Client: The target is an N-acetyltransferase domain-containing protein: MNIAIGTTKDRSLYEDALHVRRLVFIEEQDVPEEDEIDAFEQESSHLVLYDGEKPVAAGRLRFIDEGVGKIERICVLPSYRGRGVGQMVMAAIEQLAKTKGAKKVKLNAQTHAEPFYKKLGYEVISDVFMDAGIPHVTMVKSLE

The starting design is a 64-residue minibinder: MIRIEIEVDENGEEYLIVSIRVGDEIFQVVFRIRADESDEERSEKIKSAIKILLATIEAYEENQ

The predicted pose of the binder on its target:
């Protein structure tokens, strides 16, 4: 399993990240394409996990305040779910955030994924809200 | 065994590759290295890649 990390300037990497995101968010979850690609792509660090040459999971990281990382666009291809791939992506992106100076990370989780993030040490800090027709909660984790 | 390598592709672009073999599995973390990066930024990429690789291996082993 290989992890590649870069920015939108790393065209092959970024195209692979968009490929996984399209399959999961646009095709599987019916998120509108204009909502999936947003204004934060260029400022984010993008991460792709590969099985051989195949991109199978992705995520991105940006900073929203000093010492606060925002983890977004976490996705795993359906055939790779339940195999620890999501945990590997989260471990990598959290360590990337820590290396870049984050003292905590924040994410908006779909409510069905809340147990996954709780097991990784995240806490819910919001009521349920709708985003793109899917219920979410905001969760945080201290990296200290 | 852990390997830390800088490779150059067909287009002259440089990559930092940190890899380790665990049994028959190879784990890698890859960062692009850019010409406009300082020595400090490159040093931080090396440290980051090693830490990310170790965190990834730990997560993998916990799910075996």
């Amino acid at each position: 399993m290989n992890i590649a990390i870069g920015t939108t300037k790393d065209r092959s990497l970024y195209e692979d990240a968009l490929h996984v995101r399209r399959l999961v968010f646009i095709e599987e979850q019916d998120v509108p394409e204009e909502d999936e690609i947003d204004a934060f792509e260029q400022e984010s660090s993008h991460l792709v996990l590969y099985d051989g040459e195949k991109p199978v999971a992705a995520g991105r990281l940006r900073f929203i305040d000093e010492g606060v990382g925002k983890i977004e666009r976490i996705c795993v291809l359906p055939s790779y779910r339940g195999r620890g791939v999501g945990q590997m992506v989260m471990a990598a992106i959290e360590q990337l955030a820590k290396t870049k100076g984050a003292k905590k990370v924040k994410l908006n989780a779909q409510t069905h994924a809340e147990p996954f993030y709780k097991k990784l040490g995240y806490e819910v800090i919001s009521d349920v809200f709708m985003d793109a027709g899917i219920p979410h909660v905001t969760m945080v984790k201290s990296l200290e | 065994m852990i390997r830390i390598e800088i490779e150059v592709d067909e287009n002259g672009e440089e990559y930092l590759i940190v890899s380790i073999r665990v049994g028959d599995e190879i784990f890698q973390v890859v960062f692009r290295i850019r010409a406009d990066e300082s020595d400090e930024e490159r040093s931080e990429k090396i440290k980051s890649a090693i830490k990310i690789l170790l965190a990834t291996i730990e997560a993998y082993e916990e799910n075996q």

Where do they meet?

Consultant: The binder's third strand pairs with the target's opening strand, Met1 to Ile5, while its helix lies along target Gln87 to Thr99. Binder Arg32 and Arg34 form salt bridges with target Asp10. Structures and binding changes alike come from computation, not laboratory measurement. We compare each variant with the baseline, the best design so far.

Client: Binder Val30 pairs with the backbone of target Ile3 and Ile5 and touches Ala4. Following p.Val30Thr, how does binding compare?

Consultant: It is predicted to improve, making this the baseline. Thr30 keeps those contacts and hydrogen-bonds to target Asn2. Threonine probably preserves valine's strand-friendly branching while offering a useful hydroxyl.

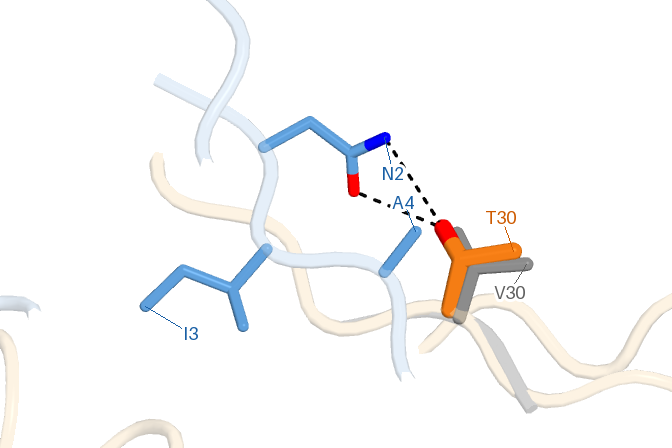
The p.Val30Thr mutation near target Asn2, Ile3 and Ala4, with the old side chain gray, the new orange and target residues blue. Only one of the repeated predictions is pictured each time, with dashes for its possible hydrogen bonds; the discussion ignores those that don't recur across predictions.

Client: Evaluate p.Phe31Ile with p.Ala55Tyr. Strand residue Phe31 touches target Ile5, and helix residue Ala55 touches target Ala91.

Consultant: A worse binder, by prediction. Ile31 still meets Ile5, but Tyr55 contacts Gln95 instead, and binder Ala59 loses target Met88. Tyrosine may crowd the helices, though either mutation could be responsible.

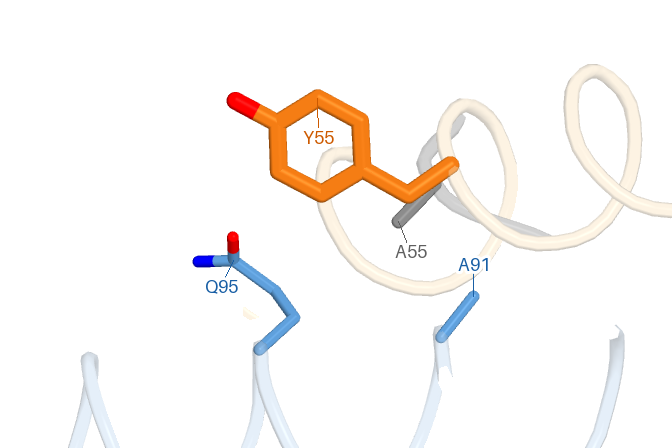
The p.Ala55Tyr mutation beside target Ala91 and Gln95.

Client: Helix residue Ala59 rests against target Gln87 and Met88. How does p.Ala59Ile compare in affinity?

Consultant: It closely matches the baseline in the predictions, so Ala59 stays. Isoleucine also reaches target Gly84, but binder Ile52 and Ala55 lose contacts, perhaps cancelling the gain.

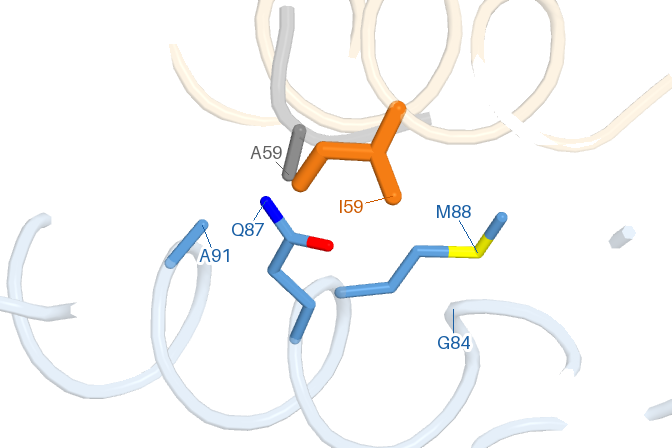
The p.Ala59Ile mutation near target Gly84, Gln87, Met88 and Ala91.

Client: Strand residue Phe27 only grazes target Met1 and Met88. Would p.Phe27Leu help or hurt?

Consultant: It is predicted to help, and joins the baseline. Leucine is just as peripheral, but binder Glu25 gains a hydrogen bond to Met1's backbone, and binder Thr56 shifts from Met88 to Ala92. The smaller side chain may let its neighbours settle.

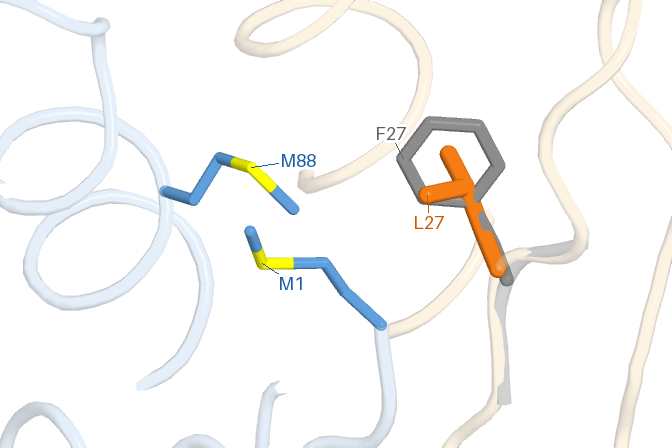
The p.Phe27Leu mutation beside target Met1 and Met88.

Client: Rank p.Val29Ile against the baseline. This strand valine brushes target Asn2, Ile3 and Ile5.

Consultant: They look equivalent in the predictions, so Val29 stays. Isoleucine packs against Ile3, apparently too small an addition to matter.

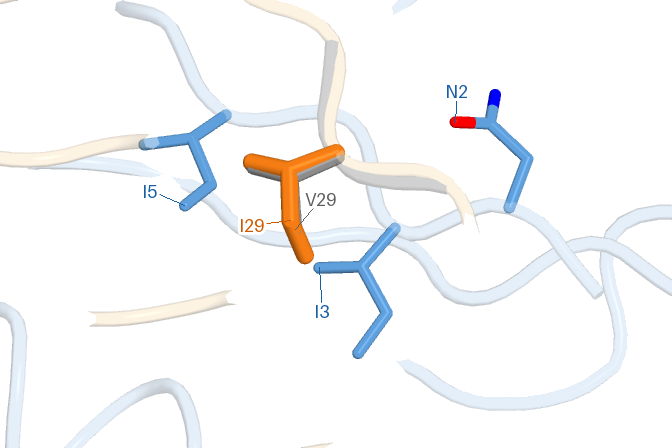
The p.Val29Ile mutation near target Asn2, Ile3 and Ile5.

Client: Helix residue Ile52 nestles among target Ile5, Ala92, Gln95 and Leu96. How does the binder fare following p.Ile52Trp?

Consultant: Predicted binding is far worse, with no reliable placement on the target. This mostly hydrophobic pocket probably suits isoleucine's shape and cannot hold a broad ring.

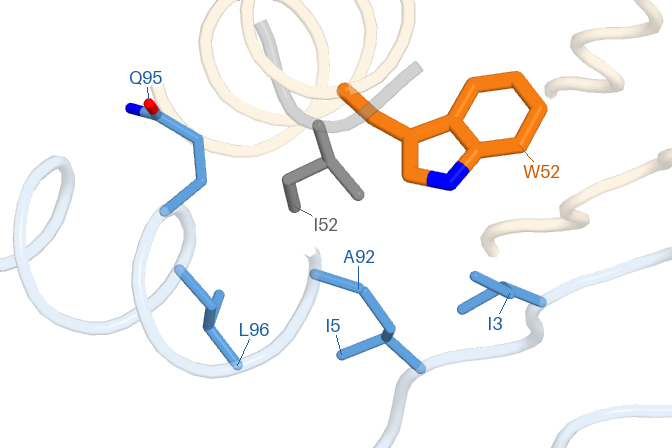
The p.Ile52Trp variant overlaid on the earlier pose, with target Ile5, Ala92, Gln95 and Leu96.

Client: Evaluate p.Leu27Glu, where leucine lightly contacts target Met1 and Met88.

Consultant: A much worse binder, as modelled. Glu27 hydrogen-bonds to Met1's backbone, but binder Glu25 loses that bond and binder Ile52 loses target Ile5. A charge beside two methionines is probably costly.

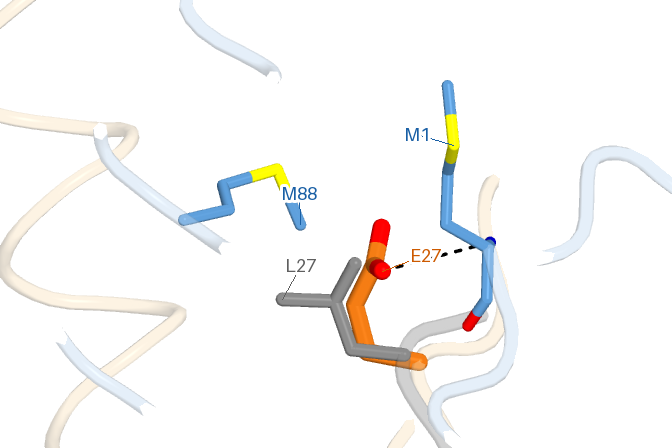
The p.Leu27Glu mutation beside target Met1 and Met88.

Client: Binder Glu25 bonds to target Met1's backbone, and helix residue Lys51 leans on target Gln95. How does p.Glu25Asp with p.Lys51Arg compare?

Consultant: Its predicted affinity falls short of the baseline. Arg51 keeps Gln95, while Asp25 has no stable contact. Aspartate may be too short, although the pair doesn't isolate that.

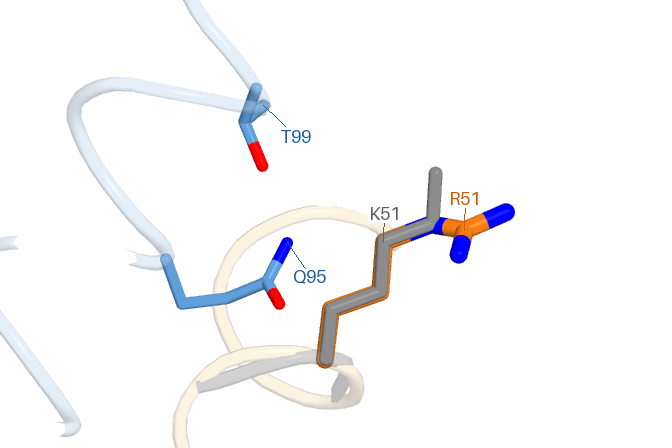
The p.Lys51Arg mutation near target Gln95 and Thr99.

Client: Would p.Ala59Gly help or hurt? In this baseline, the alanine touches target Met88.

Consultant: It is predicted to hurt badly. Gly59 hardly reaches Gln87 or Met88. Removing the side chain likely sacrifices both packing and helix stability.

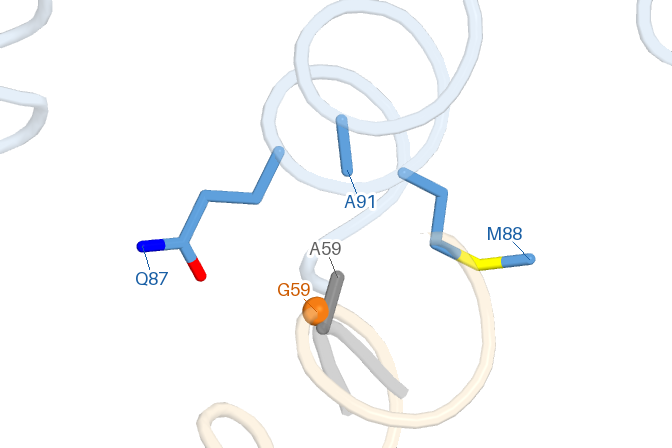
The p.Ala59Gly mutation near target Gln87, Met88 and Ala91.

Client: Rank p.Glu25Arg with p.Ser48Gly against the baseline. Glu25 bonds to target Met1, and helix residue Ser48 touches target Thr99.

Consultant: The baseline is predicted to bind more strongly. Arg25 merely skims target Met1 and Asp51, and Gly48 scarcely meets Thr99. The lost hydrogen bond, a looser helix or both could explain it.

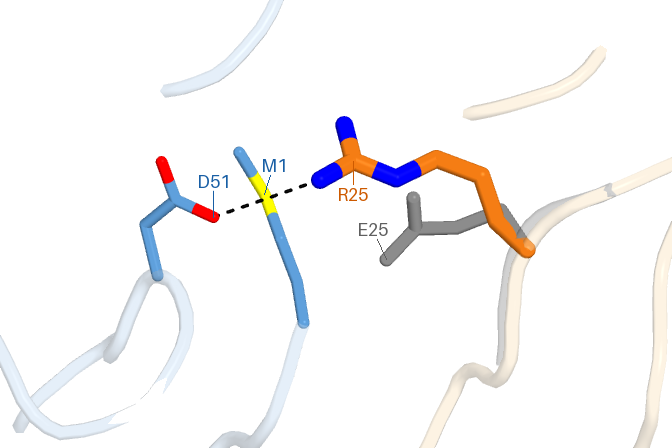
The p.Glu25Arg mutation near target Met1 and Asp51.

Client: Binder Arg32 lies against target Asp10, and Ile52 fills the pocket by target Ile5 and Leu96. What follows p.Arg32Glu with p.Ile52His?

Consultant: Far worse predicted binding, and no trustworthy pose. Glutamate could repel Asp10, and histidine puts a polar ring into a greasy pocket. Their effects can't be separated.

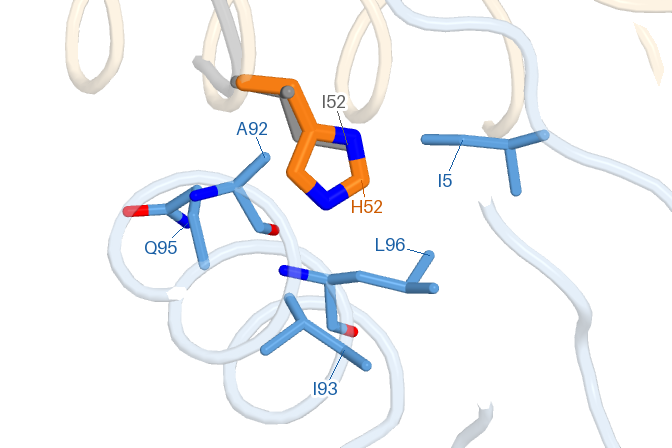
The p.Ile52His mutation overlaid on the earlier pose, with target Ile5, Ala92, Gln95 and Leu96.

Client: Evaluate p.Glu25His alone, replacing the glutamate that bonds to target Met1.

Consultant: A worse binder, the predictions say. His25 finds no lasting partner. All three replacements here lose that bond, suggesting that glutamate's reach and charge suit the target's amino terminus.

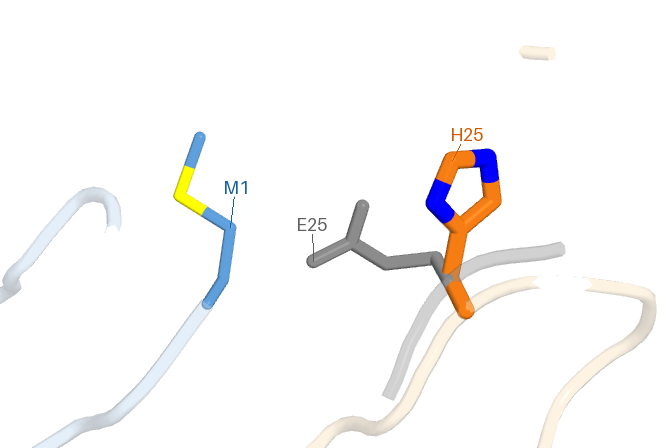
The p.Glu25His mutation beside target Met1.

Client: How does p.Lys51Thr compare, given the lysine's contact with target Gln95?

Consultant: Predicted affinity is about level, and Lys51 stays. Threonine also touches Gln95, so this contact seems to need neither length nor charge.

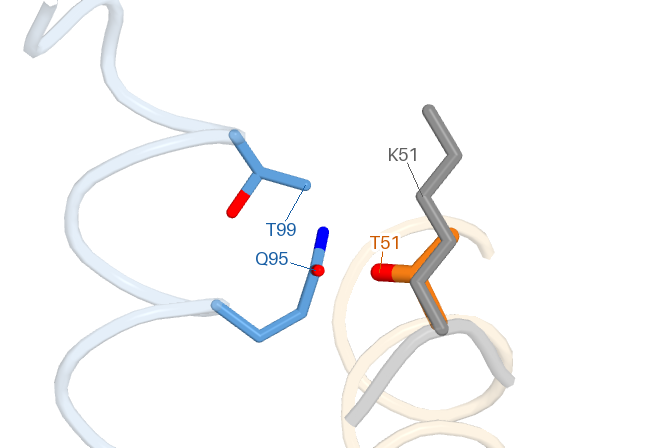
The p.Lys51Thr mutation near target Gln95 and Thr99.

Client: Would p.Val29Pro help or hurt? The valine only glances off target Asn2, Ile3 and Ile5.

Consultant: It is expected to hurt severely, and no dependable pose emerges. Proline lacks a backbone NH and probably distorts the strand whose neighbouring residues pair with the target.

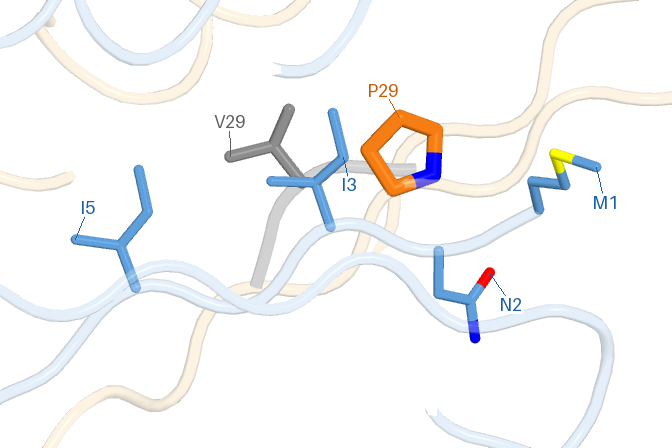
The p.Val29Pro mutation near target Met1, Asn2, Ile3 and Ile5.

Client: Rank p.Ala55Phe against the baseline, where the alanine touches target Ala91 and Gln95.

Consultant: The baseline is far stronger by prediction. Phe55 keeps only Gln95 and binder Ile52 loses target Ile5, despite a new bond from binder Glu62 to target Gln87. Like tyrosine, this ring likely lacks room between the helices.

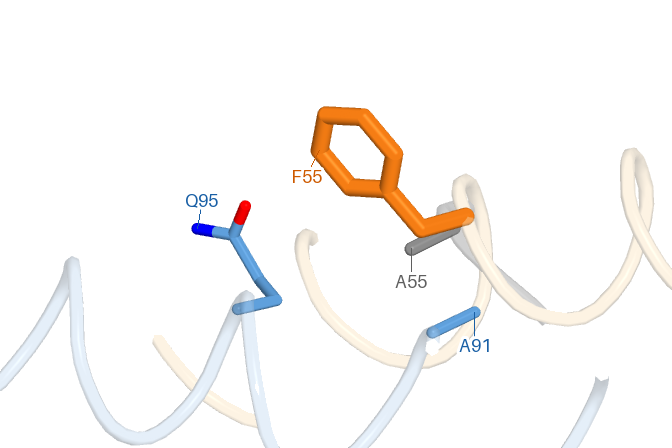
The p.Ala55Phe mutation beside target Ala91 and Gln95.

Client: Binder Phe31 rests on target Ile5. Following p.Phe31Val, how does binding compare?

Consultant: It is predicted to be comparable, so Phe31 stays. Valine hardly reaches Ile5, suggesting that this contact contributes little.

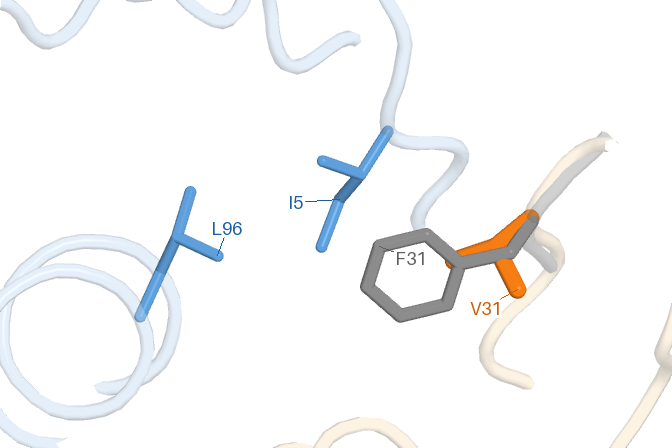
The p.Phe31Val mutation near target Ile5 and Leu96.

Client: Evaluate p.Tyr60Gln. This helix tyrosine lies against target Met88.

Consultant: A far worse binder, as computed. Gln60 holds no steady contact, and binder Glu25, Ile52 and Ala59 each lose one. The ring on methionine probably steadies the wider interface.

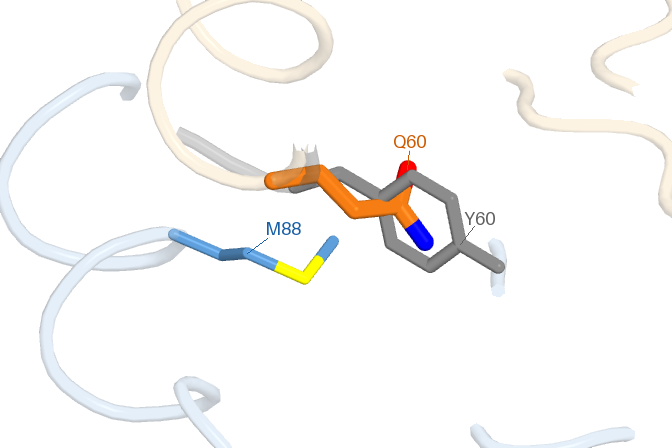
The p.Tyr60Gln mutation beside target Met88.

Client: At the helix's end, Asn63 touches target Gly84 and hydrogen-bonds to Gln87. How does p.Asn63His compare?

Consultant: Predicted affinity is much the same, and Asn63 stays. Histidine touches Arg83 and Gly84 and bonds to Gly84's backbone, apparently an even trade.

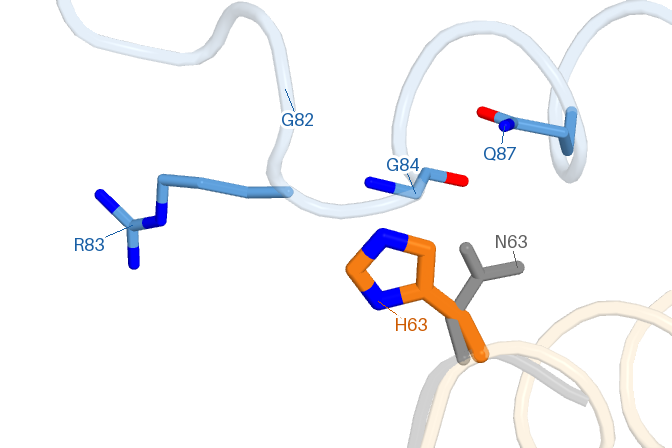
The p.Asn63His mutation near target Arg83, Gly84 and Gln87.

Client: Loop residue Arg34 touches target Lys9 and forms a salt bridge with Asp10; helix residue Thr56 touches target Ile3 and Ala92. Would p.Arg34Phe with p.Thr56Val help or hurt?

Consultant: The pair is predicted to help and becomes the baseline. Phe34 keeps Lys9 without the salt bridge, while Val56 adds Met88 to its contacts. Swapping hydroxyl for methyl plausibly suits that hydrophobic patch, but neither mutation can take sole credit.

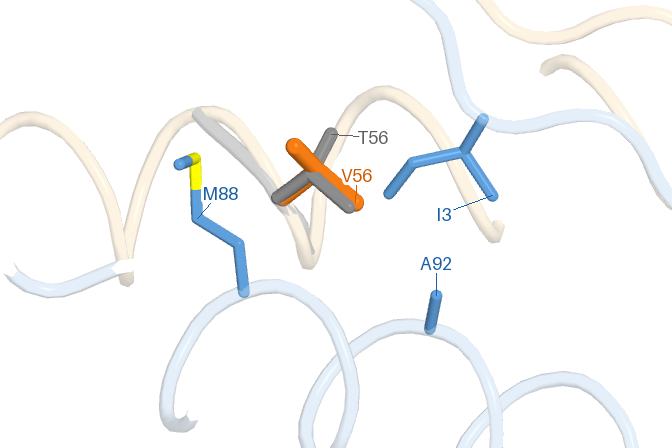
The p.Thr56Val mutation among target Ile3, Met88 and Ala92.

Client: Which design is best overall?

Consultant: The one carrying p.Phe27Leu, p.Val30Thr, p.Arg34Phe and p.Thr56Val, which has a confidently modelled interface and is predicted to bind far better than the start: MIRIEIEVDENGEEYLIVSIRVGDEILQVTFRIFADESDEERSEKIKSAIKILLAVIEAYEENQ

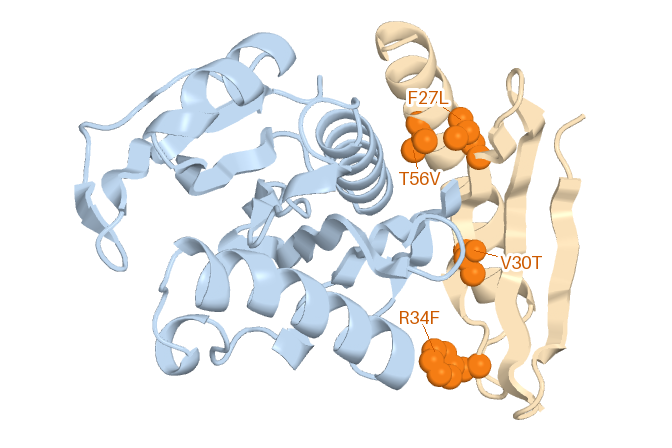
The whole final complex, with the target pale blue, the binder pale orange and the changed side chains as orange spheres.

Client: What does this target want from a binder?

Consultant: The predictions favor a regular strand whose residues 26, 28 and 30 pair with target Met1, Ile3 and Ile5. Along it, they prefer Glu25 reaching Met1's backbone, Leu27 beside the methionines and Thr30 bonding to Asn2.

On the binder's helix, they favor Ile52 in the pocket by target Ile5 and Leu96, a small Ala55 facing Ala91, and alanine or isoleucine at 59 with aromatic Tyr60 against Met88. Val56 is favored together with Phe34, even without the salt bridge to target Asp10. Binder positions 31, 51 and 63 appear more forgiving.

They argue against rings at 52 or 55, proline at 29, glutamate at 27, glycine at 59, and giving up Glu25 or Tyr60.